# A minibinder against the phosphatase YwlE

The target is YwlE, a low molecular weight protein-tyrosine-phosphatase from Bacillota.

Target sequence: MLKKVLFVCTGNTCRSSMAEAIAKKIAEEKNIKDIEFSSAGVSAFTGDKASVQAVEAAALFGADLTKHAARRIDKEMVKEADIIFTMTCSHKAILLSLLPEMEHKIFTLKGYVDGRDSDIDDPFGYPVNVYLDCAESLRKYITKAITKLAK

Starting binder: MTEKEKAEKAAFEAIEEFKKNPGNIELFSRLPKFRDELDLILDLIDMRKVMTKEQLKEVGEKLLAELIEEEGLSDEEVERIRKVANKIIEEQ

Modelled complex:
Amino acid sequence: MLKKVLFVCTGNTCRSSMAEAIAKKIAEEKNIKDIEFSSAGVSAFTGDKASVQAVEAAALFGADLTKHAARRIDKEMVKEADIIFTMTCSHKAILLSLLPEMEHKIFTLKGYVDGRDSDIDDPFGYPVNVYLDCAESLRKYITKAITKLAK
Amino acid sequence: MTEKEKAEKAAFEAIEEFKKNPGNIELFSRLPKFRDELDLILDLIDMRKVMTKEQLKEVGEKLLAELIEEEGLSDEEVERIRKVANKIIEEQ
Repeated sequence: MLKKVLFVCTGNTCRSSMAEAIAKKIAEEKNIKDIEFSSAGVSAFTGDKASVQAVEAAALFGADLTKHAARRIDKEMVKEADIIFTMTCSHKAILLSLLPEMEHKIFTLKGYVDGRDSDIDDPFGYPVNVYLDCAESLRKYITKAITKLAK
Repeated sequence: MTEKEKAEKAAFEAIEEFKKNPGNIELFSRLPKFRDELDLILDLIDMRKVMTKEQLKEVGEKLLAELIEEEGLSDEEVERIRKVANKIIEEQ
């Protein structure tokens, strides 16, 4: 395995879980075999399932989130990752304030693609159509990020 | 269950019990000591949601002192962690 990508959000049940599943689907479709994807949250309860709306939204993009188990981020995950994509600027700021030596591999997902930091909005607490909009945004940005990582 | 997972669960359960009995900061005096600075900061962020600023400061200072005692951190590392912790305590 050549590169390890870690997606980070708050609870690891909505945005970063969808990001992981969508990334795996995109890589499969593009026959990309040298990138591995995982996810974690800064305030996750280990073992939580992805939200029902996240599972439904991911399924419409052909991504399977039914077996997802949330993880709280730890230093080992950060060390093992070759690159980290946070869903928001706040997530990035938390990681960098404690692990400034890791700055070279920590980006907001949008910042990695656009060249300037911005957030993927949190769909939590909204109906499935908001999760679908979030999933489409994730699909768009992850497609571009994977293309950039694969050269 | 790993020692890390036990510590995470203990902190989560202390927070849930604190919601039922606000004011009882002693719930946090018996947390498992297997923690690093990332865990400390993440726990403070969660605790901030349910504590007064004064309670959070008292609990945070105790937890930081325990981390410093066990981990052998440099003065520079301690200062960085304290600065981040203070920022979390003072915000909201």

The 92-residue binder lays its third helix across the target. Its Leu38, Ile41, Leu42 and Ile45 meet a surface that includes target Val42, Ile94 and Leu98, while its Asp39 and Asp43 pair with target Arg72. Helix 1 reaches the target loop bearing Phe45, and helix 5 rests near target Ser97 and Pro100.

All structures and binding outcomes here are computed predictions, not measurements. Each step alters the template, the best binder so far.

## Aspartate 43 to alanine

Binder Asp43 forms a salt bridge with target Arg72. With alanine in its place, the complex is predicted to form more readily, and the variant becomes the template. Ala43 only grazes the arginine, which also parts from binder Asp39 and gains backbone-mediated hydrogen bonds with binder Lys4 and Leu42. That arrangement may suit it better.

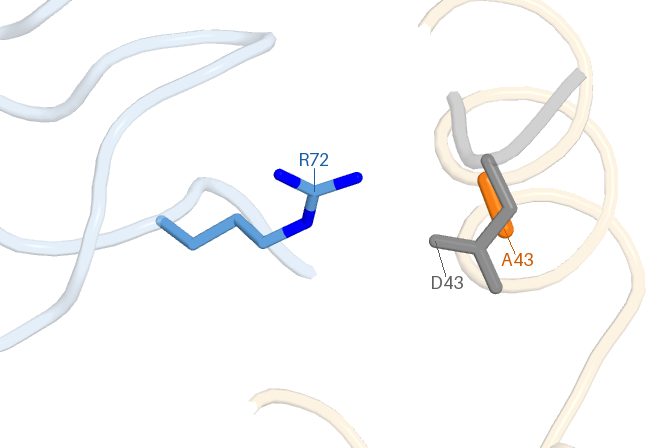
Aspartate 43 to alanine beside target Arg72, with the old side chain gray, the new orange and the target blue. Only one of the repeated predictions is pictured each time, with dashes for its possible hydrogen bonds; only those that persist from model to model count as bonds in the text.

## Phenylalanine 12 to arginine, leucine 42 to valine

Binder Phe12 rests on target Phe45, and binder Leu42 on target Val42. In predicted binding, the double variant is severely impaired, and it is set aside. No reliable placement emerges, so contacts cannot apportion the blame.

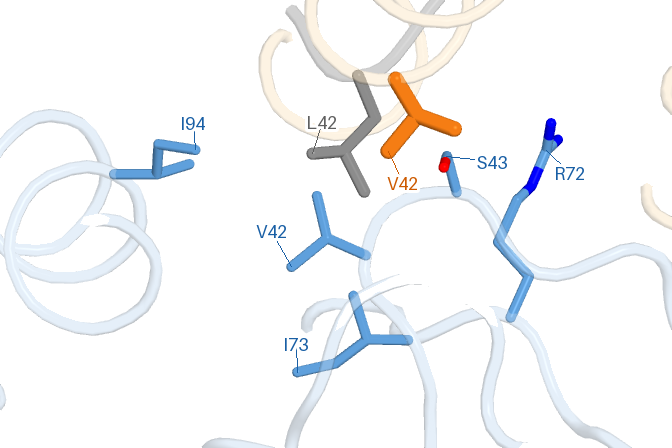
Leucine 42 to valine near target Val42, Arg72 and Ile73.

## Alanine 11 to leucine, phenylalanine 12 to arginine

Binder Ala11 has no steady partner, while its neighbor Phe12 touches target Phe45. Under these substitutions, computed affinity moves upward, and both are kept. Leu11 and Arg12 both lie against target Phe45, and Arg12 pairs with target Asp48. Together they probably preserve nonpolar cover while adding a complementary charge.

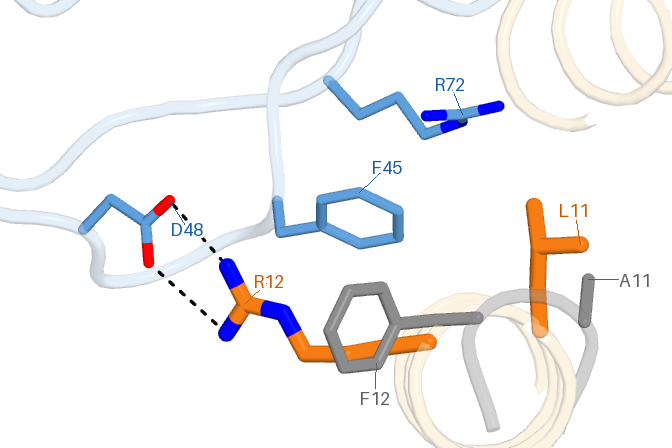
Alanine 11 to leucine and phenylalanine 12 to arginine, with target Phe45, Asp48 and Arg72.

## Leucine 42 to valine

Binder Leu42 touches target Val42 and makes a backbone hydrogen bond to target Arg72. With valine, predicted binding goes up, and the substitution is kept. The valine fits against both residues, and binder Ile45 now reaches target Val42, suggesting closer seating. Only Leu11 separates this design from the rejected double variant, so it matters here, although its contact with target Phe45 lapses.

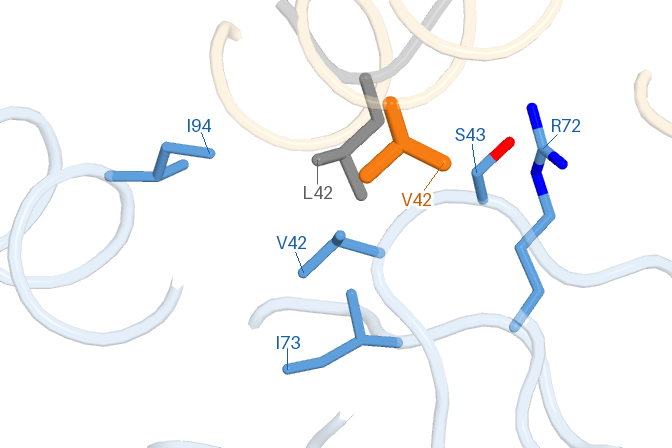
Leucine 42 to valine among target Val42, Ser43, Arg72, Ile73 and Ile94.

## Aspartate 46 to tryptophan

Binder Asp46 hydrogen-bonds to target Ser43, touches target Phe45 and pairs with target Arg72. The modelled effect of tryptophan is strongly negative, and the template stands. Trp46 still reaches the loop, but its position loses the salt bridge, and binder Lys49 loses its bonds to target Ser43. Bulk apparently cannot replace this polar network.

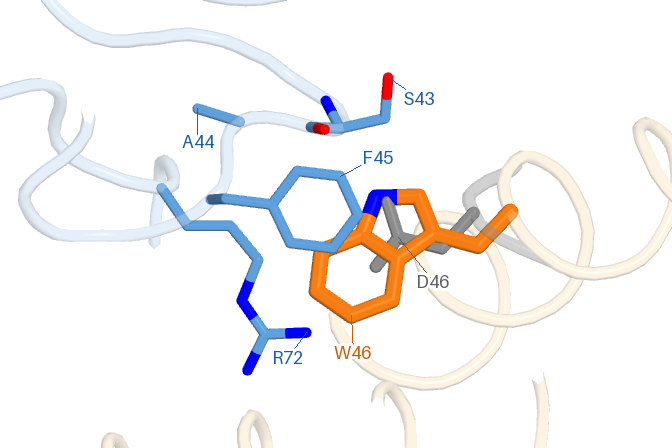
Aspartate 46 to tryptophan, with target Ser43, Phe45 and Arg72.

## Glutamate 8 to leucine, glutamate 37 to glutamine, isoleucine 45 to histidine, aspartate 46 to glutamate

Binder Glu8 hydrogen-bonds to target Thr46, Glu37 pairs with target Lys75, and Ile45 and Asp46 both meet target Ser43. So altered, the binder is expected to form its complex far less readily, and is discarded. It sits differently, with Leu8 on target Ser43 and His45 by target Ile94 and Ser97. Lost polar anchors may explain the shift, but no substitution can be singled out.

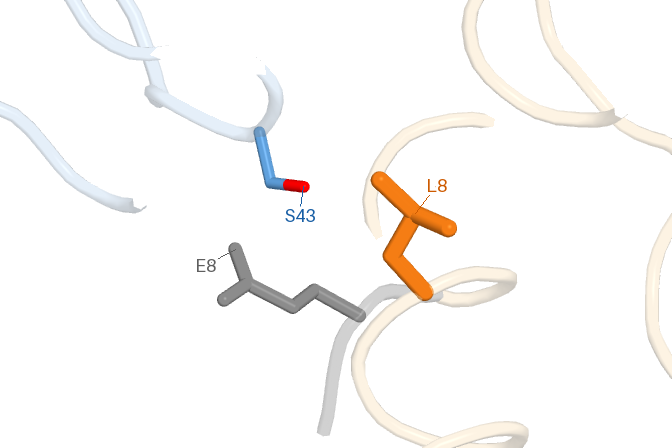
Glutamate 8 to leucine near target Ser43, with the old binder laid onto the new pose.

## Arginine 12 to tyrosine, leucine 38 to tyrosine

Binder Arg12 lies on target Phe45, and Leu38 sits among target Asp74, Lys75 and Leu98. The two tyrosines leave predicted binding greatly impaired, and neither is kept. The model finds no dependable pose. Crowding at position 38 is plausible but unproven.

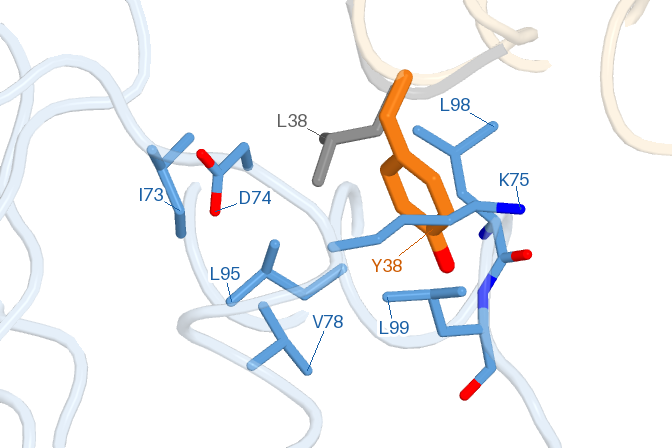
Leucine 38 to tyrosine, laid onto the earlier pose near target Asp74, Lys75 and Leu98.

## Phenylalanine 18 to tyrosine, valine 42 to histidine, glutamine 55 to glutamate, valine 78 to isoleucine

Of these binder residues, only Val42 steadily touches the target, at its Val42 and Arg72. Computed affinity moves sharply downward, leaving the template unchanged. His42 reaches target Ser43, Ala44 and Phe45, while binder Leu38 and Ile45 each lose a hydrophobic contact. Histidine may wedge the helix away, though the other substitutions could contribute.

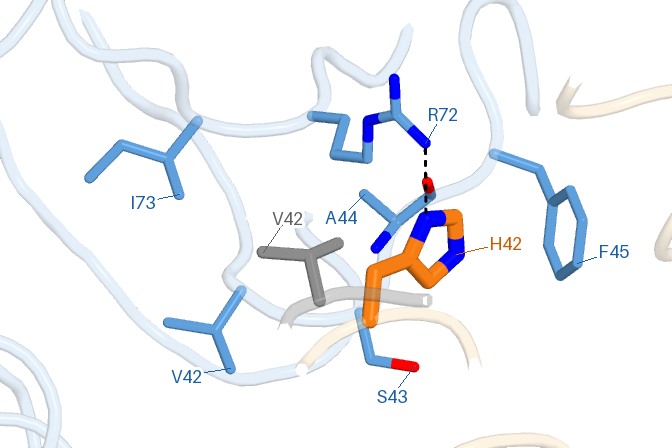
Valine 42 to histidine, with target Ser43, Ala44, Phe45 and Arg72.

## Valine 42 to glutamine

Binder Val42, seated against target Val42 and Arg72, now changes alone. Predicted binding goes down, so valine stays. Gln42 keeps both contacts and hydrogen-bonds to the backbone of target Val42 and Ile73. These bonds probably fail to repay the cost of stripping water from a longer, polar side chain.

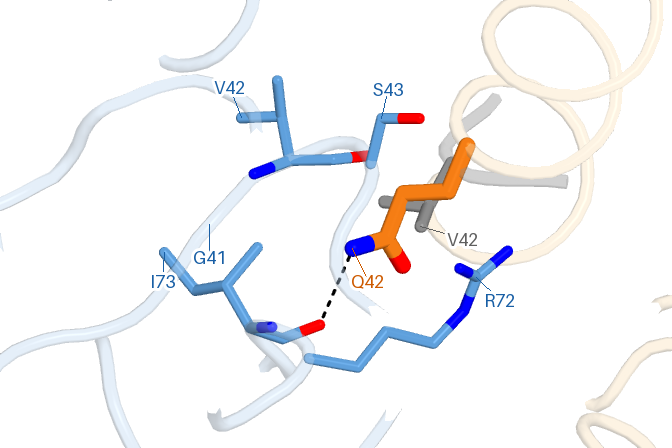
Valine 42 to glutamine beside target Val42, Arg72 and Ile73.

## Methionine 51 to leucine

Met51 lies in a binder loop without steady target contact. The predicted effect of leucine is roughly neutral, and the template keeps methionine. Leu51 finds no partner either, which likely explains the indifference.

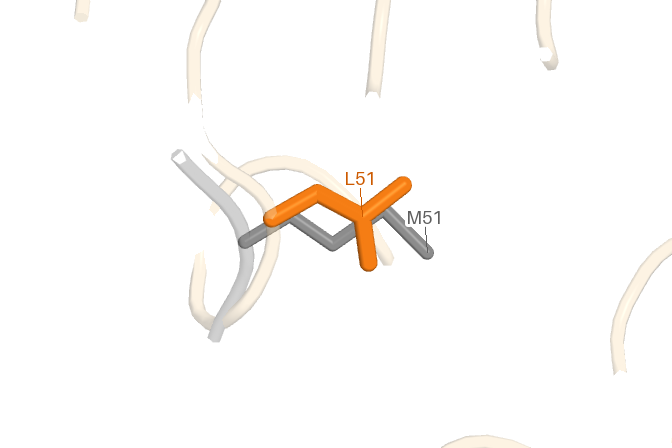
Methionine 51 to leucine, with no target residue near enough to draw.

## Alanine 43 to glutamine

Binder Ala43 merely brushes target Arg72. With glutamine, the modelled complex forms less readily, and alanine remains. Gln43 engages the arginine just as faintly, so the contacts do not explain the loss. Since alanine also outperforms aspartate, small size or helix propensity may matter.

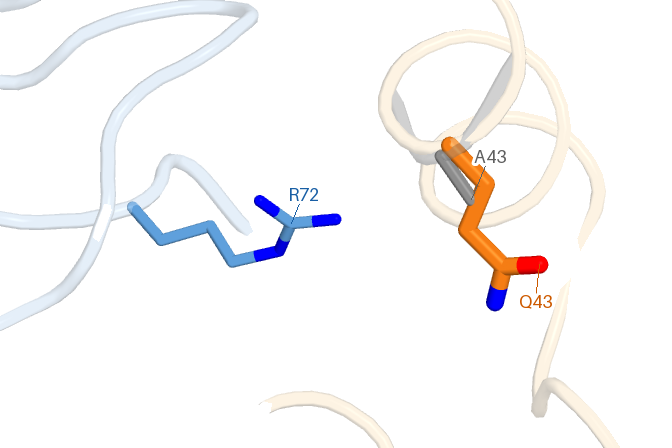
Alanine 43 to glutamine beside target Arg72.

## Arginine 12 to aspartate

Binder Arg12 rests against target Phe45. With the charge reversed, predicted binding falls steeply, and arginine is retained. Asp12 still touches the ring and pairs with target Arg72, but binder Glu8 loses part of its hold on target Thr46. Another acid near binder Glu8 and target Asp48 may unsettle this edge.

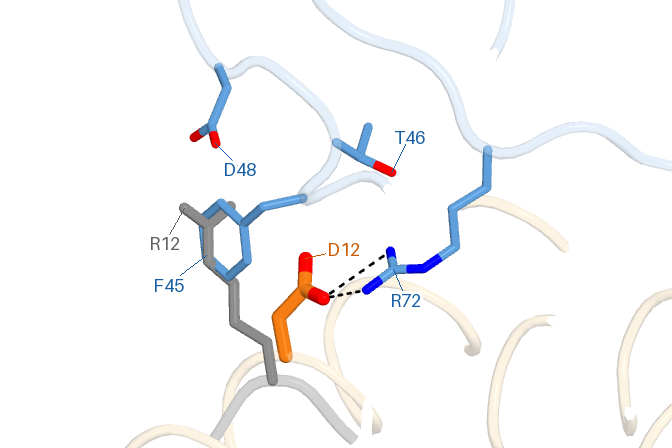
Arginine 12 to aspartate, with target Phe45, Thr46, Asp48 and Arg72.

## Leucine 38 to histidine, isoleucine 41 to threonine

Binder Leu38 and Ile41 both press on target Leu98. The computed effect of replacing them is strongly negative, and the template stands. No trustworthy arrangement results, plausibly because more polar side chains cover this hydrophobic patch poorly.

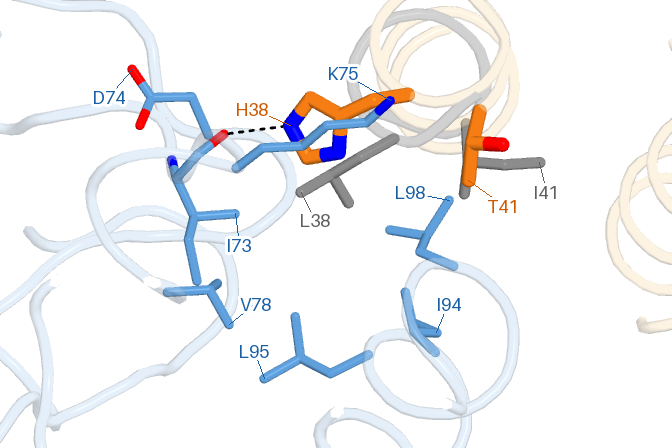
Leucine 38 to histidine and isoleucine 41 to threonine near target Ile73, Val78 and Leu98.

## Phenylalanine 34 to alanine, glutamate 37 to proline, leucine 40 to phenylalanine, isoleucine 81 to valine

Binder Glu37 pairs with target Lys75 and touches target Leu98, which binder Ile81 skims. Binder Phe34 and Leu40 have no steady partners. In predicted binding, the variant is improved, and all four substitutions enter the template. Pro37 gives up the salt bridge, and none of the new residues gains a firm contact, so the interface offers no clear explanation. Proline may favor the start of helix 3, or the binder may repack internally.

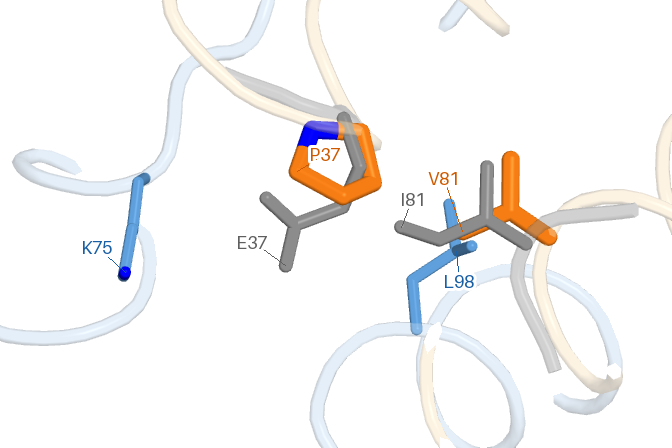
Glutamate 37 to proline and isoleucine 81 to valine, with target Lys75 and Leu98.

## Leucine 11 to alanine

Binder Leu11 now scarcely reaches target Arg72. On returning to alanine, modelled affinity moves downward, so leucine stays. Ala11 makes only glancing contacts, and binder Asp46 no longer packs against target Ser43. Leucine seems to help indirectly, perhaps by supporting neighboring interface residues.

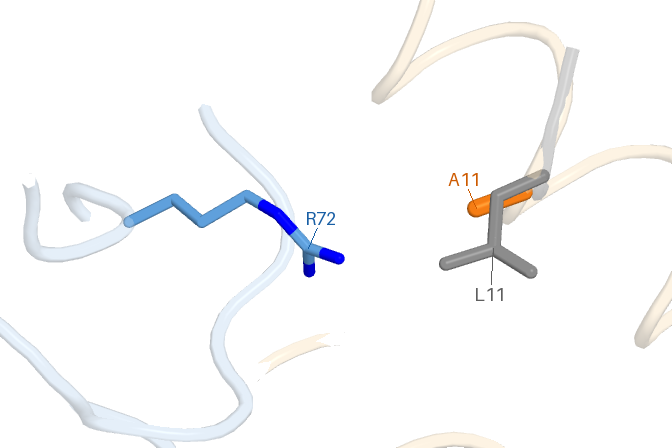
Leucine 11 to alanine near target Arg72.

## Leucine 38 to histidine

Binder Leu38 nestles against target Ile73, Asp74 and Leu98. With histidine, predicted binding drops sharply, and the variant is dropped. It has no reliable pose. In this template histidine does the damage without any change at binder position 41, suggesting a site that needs an aliphatic side chain.

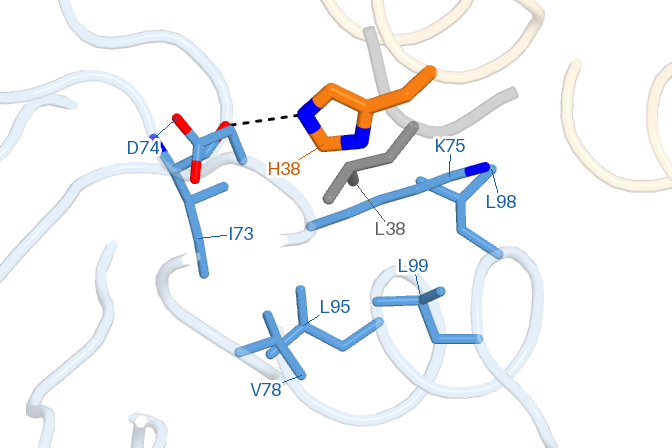
Leucine 38 to histidine among target Ile73, Asp74, Val78 and Leu98.

## Arginine 80 to phenylalanine

Binder Arg80 hydrogen-bonds to the backbone of target Ser97 and leans on target Pro100. The expected effect of phenylalanine is strongly negative, and arginine remains. The model cannot place the variant with confidence. A phenyl ring cannot donate that hydrogen bond, which may secure helix 5.

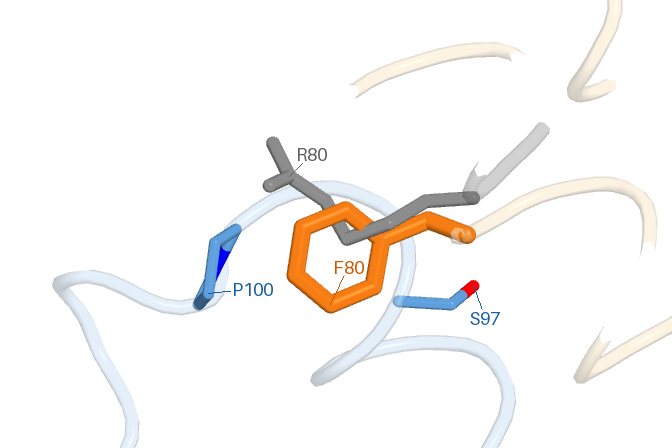
Arginine 80 to phenylalanine beside target Ser97 and Pro100.

## Leucine 38 to phenylalanine, isoleucine 41 to lysine

Binder Leu38 contacts target Ile73 and Asp74, and shares target Leu98 with binder Ile41. With both replaced, the complex is predicted to form far less readily, and the template stands. Phe38 additionally reaches target Lys75, Val78 and Leu99, and Lys41 bonds to the backbone of target Leu98, but binder Lys4, Glu8 and Arg35 lose contacts. The ring may displace the binder, or the lysine may be costly to bury.

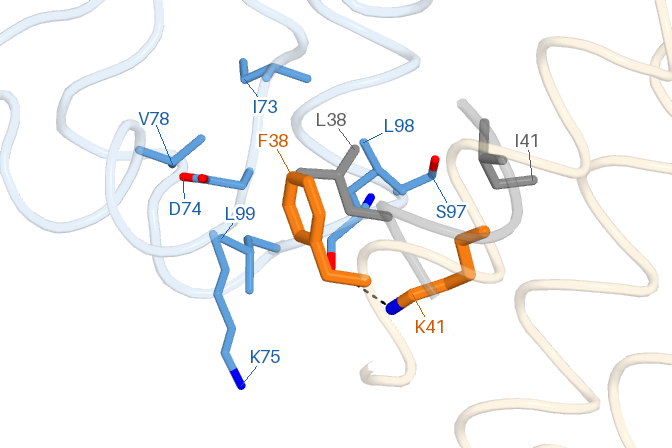
Leucine 38 to phenylalanine and isoleucine 41 to lysine, with target Val78, Leu98 and Leu99.

## The resulting design

The best design is the template established at the step introducing Pro37. It differs from the start by Leu11, Arg12, Ala34, Pro37, Phe40, Val42, Ala43 and Val81. Its interface is confidently modelled, and its predicted binding is far better.

Final binder: MTEKEKAEKALREAIEEFKKNPGNIELFSRLPKARDPLDFIVALIDMRKVMTKEQLKEVGEKLLAELIEEEGLSDEEVERVRKVANKIIEEQ

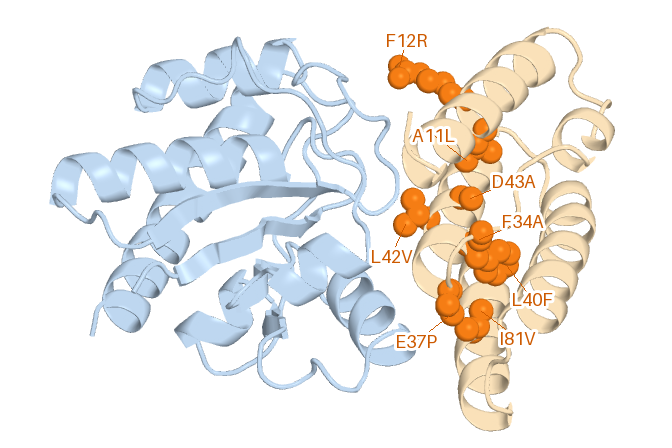
The final complex, with the target pale blue, the binder pale orange and the changed side chains as orange spheres.

## What the target wants

The predictions favor a compact aliphatic center on binder helix 3: Leu38 and Ile41 against target Leu98, and Val42 and Ile45 against target Val42. Every variant with a ring at binder position 38 fares far worse, and valine is the best residue tried at 42 once binder Leu11 is present.

Around that center, they favor specific polar partners. Binder Glu8 bonds to target Thr46, binder Asp46 and Lys49 to target Ser43, and binder Arg80 to the backbone of target Ser97. Binder Arg12 covers target Phe45 and pairs with target Asp48. Binder Lys4 and Arg35 pair with target Asp74 and Glu76, although neither is tested by substitution. Binder position 43 does best as alanine.

The predictions disfavor an acid at binder position 12, longer polar residues at 42, and aromatic replacements at 46 or 80. Added contacts alone are a poor guide, since several variants gain them locally while losing others across the interface.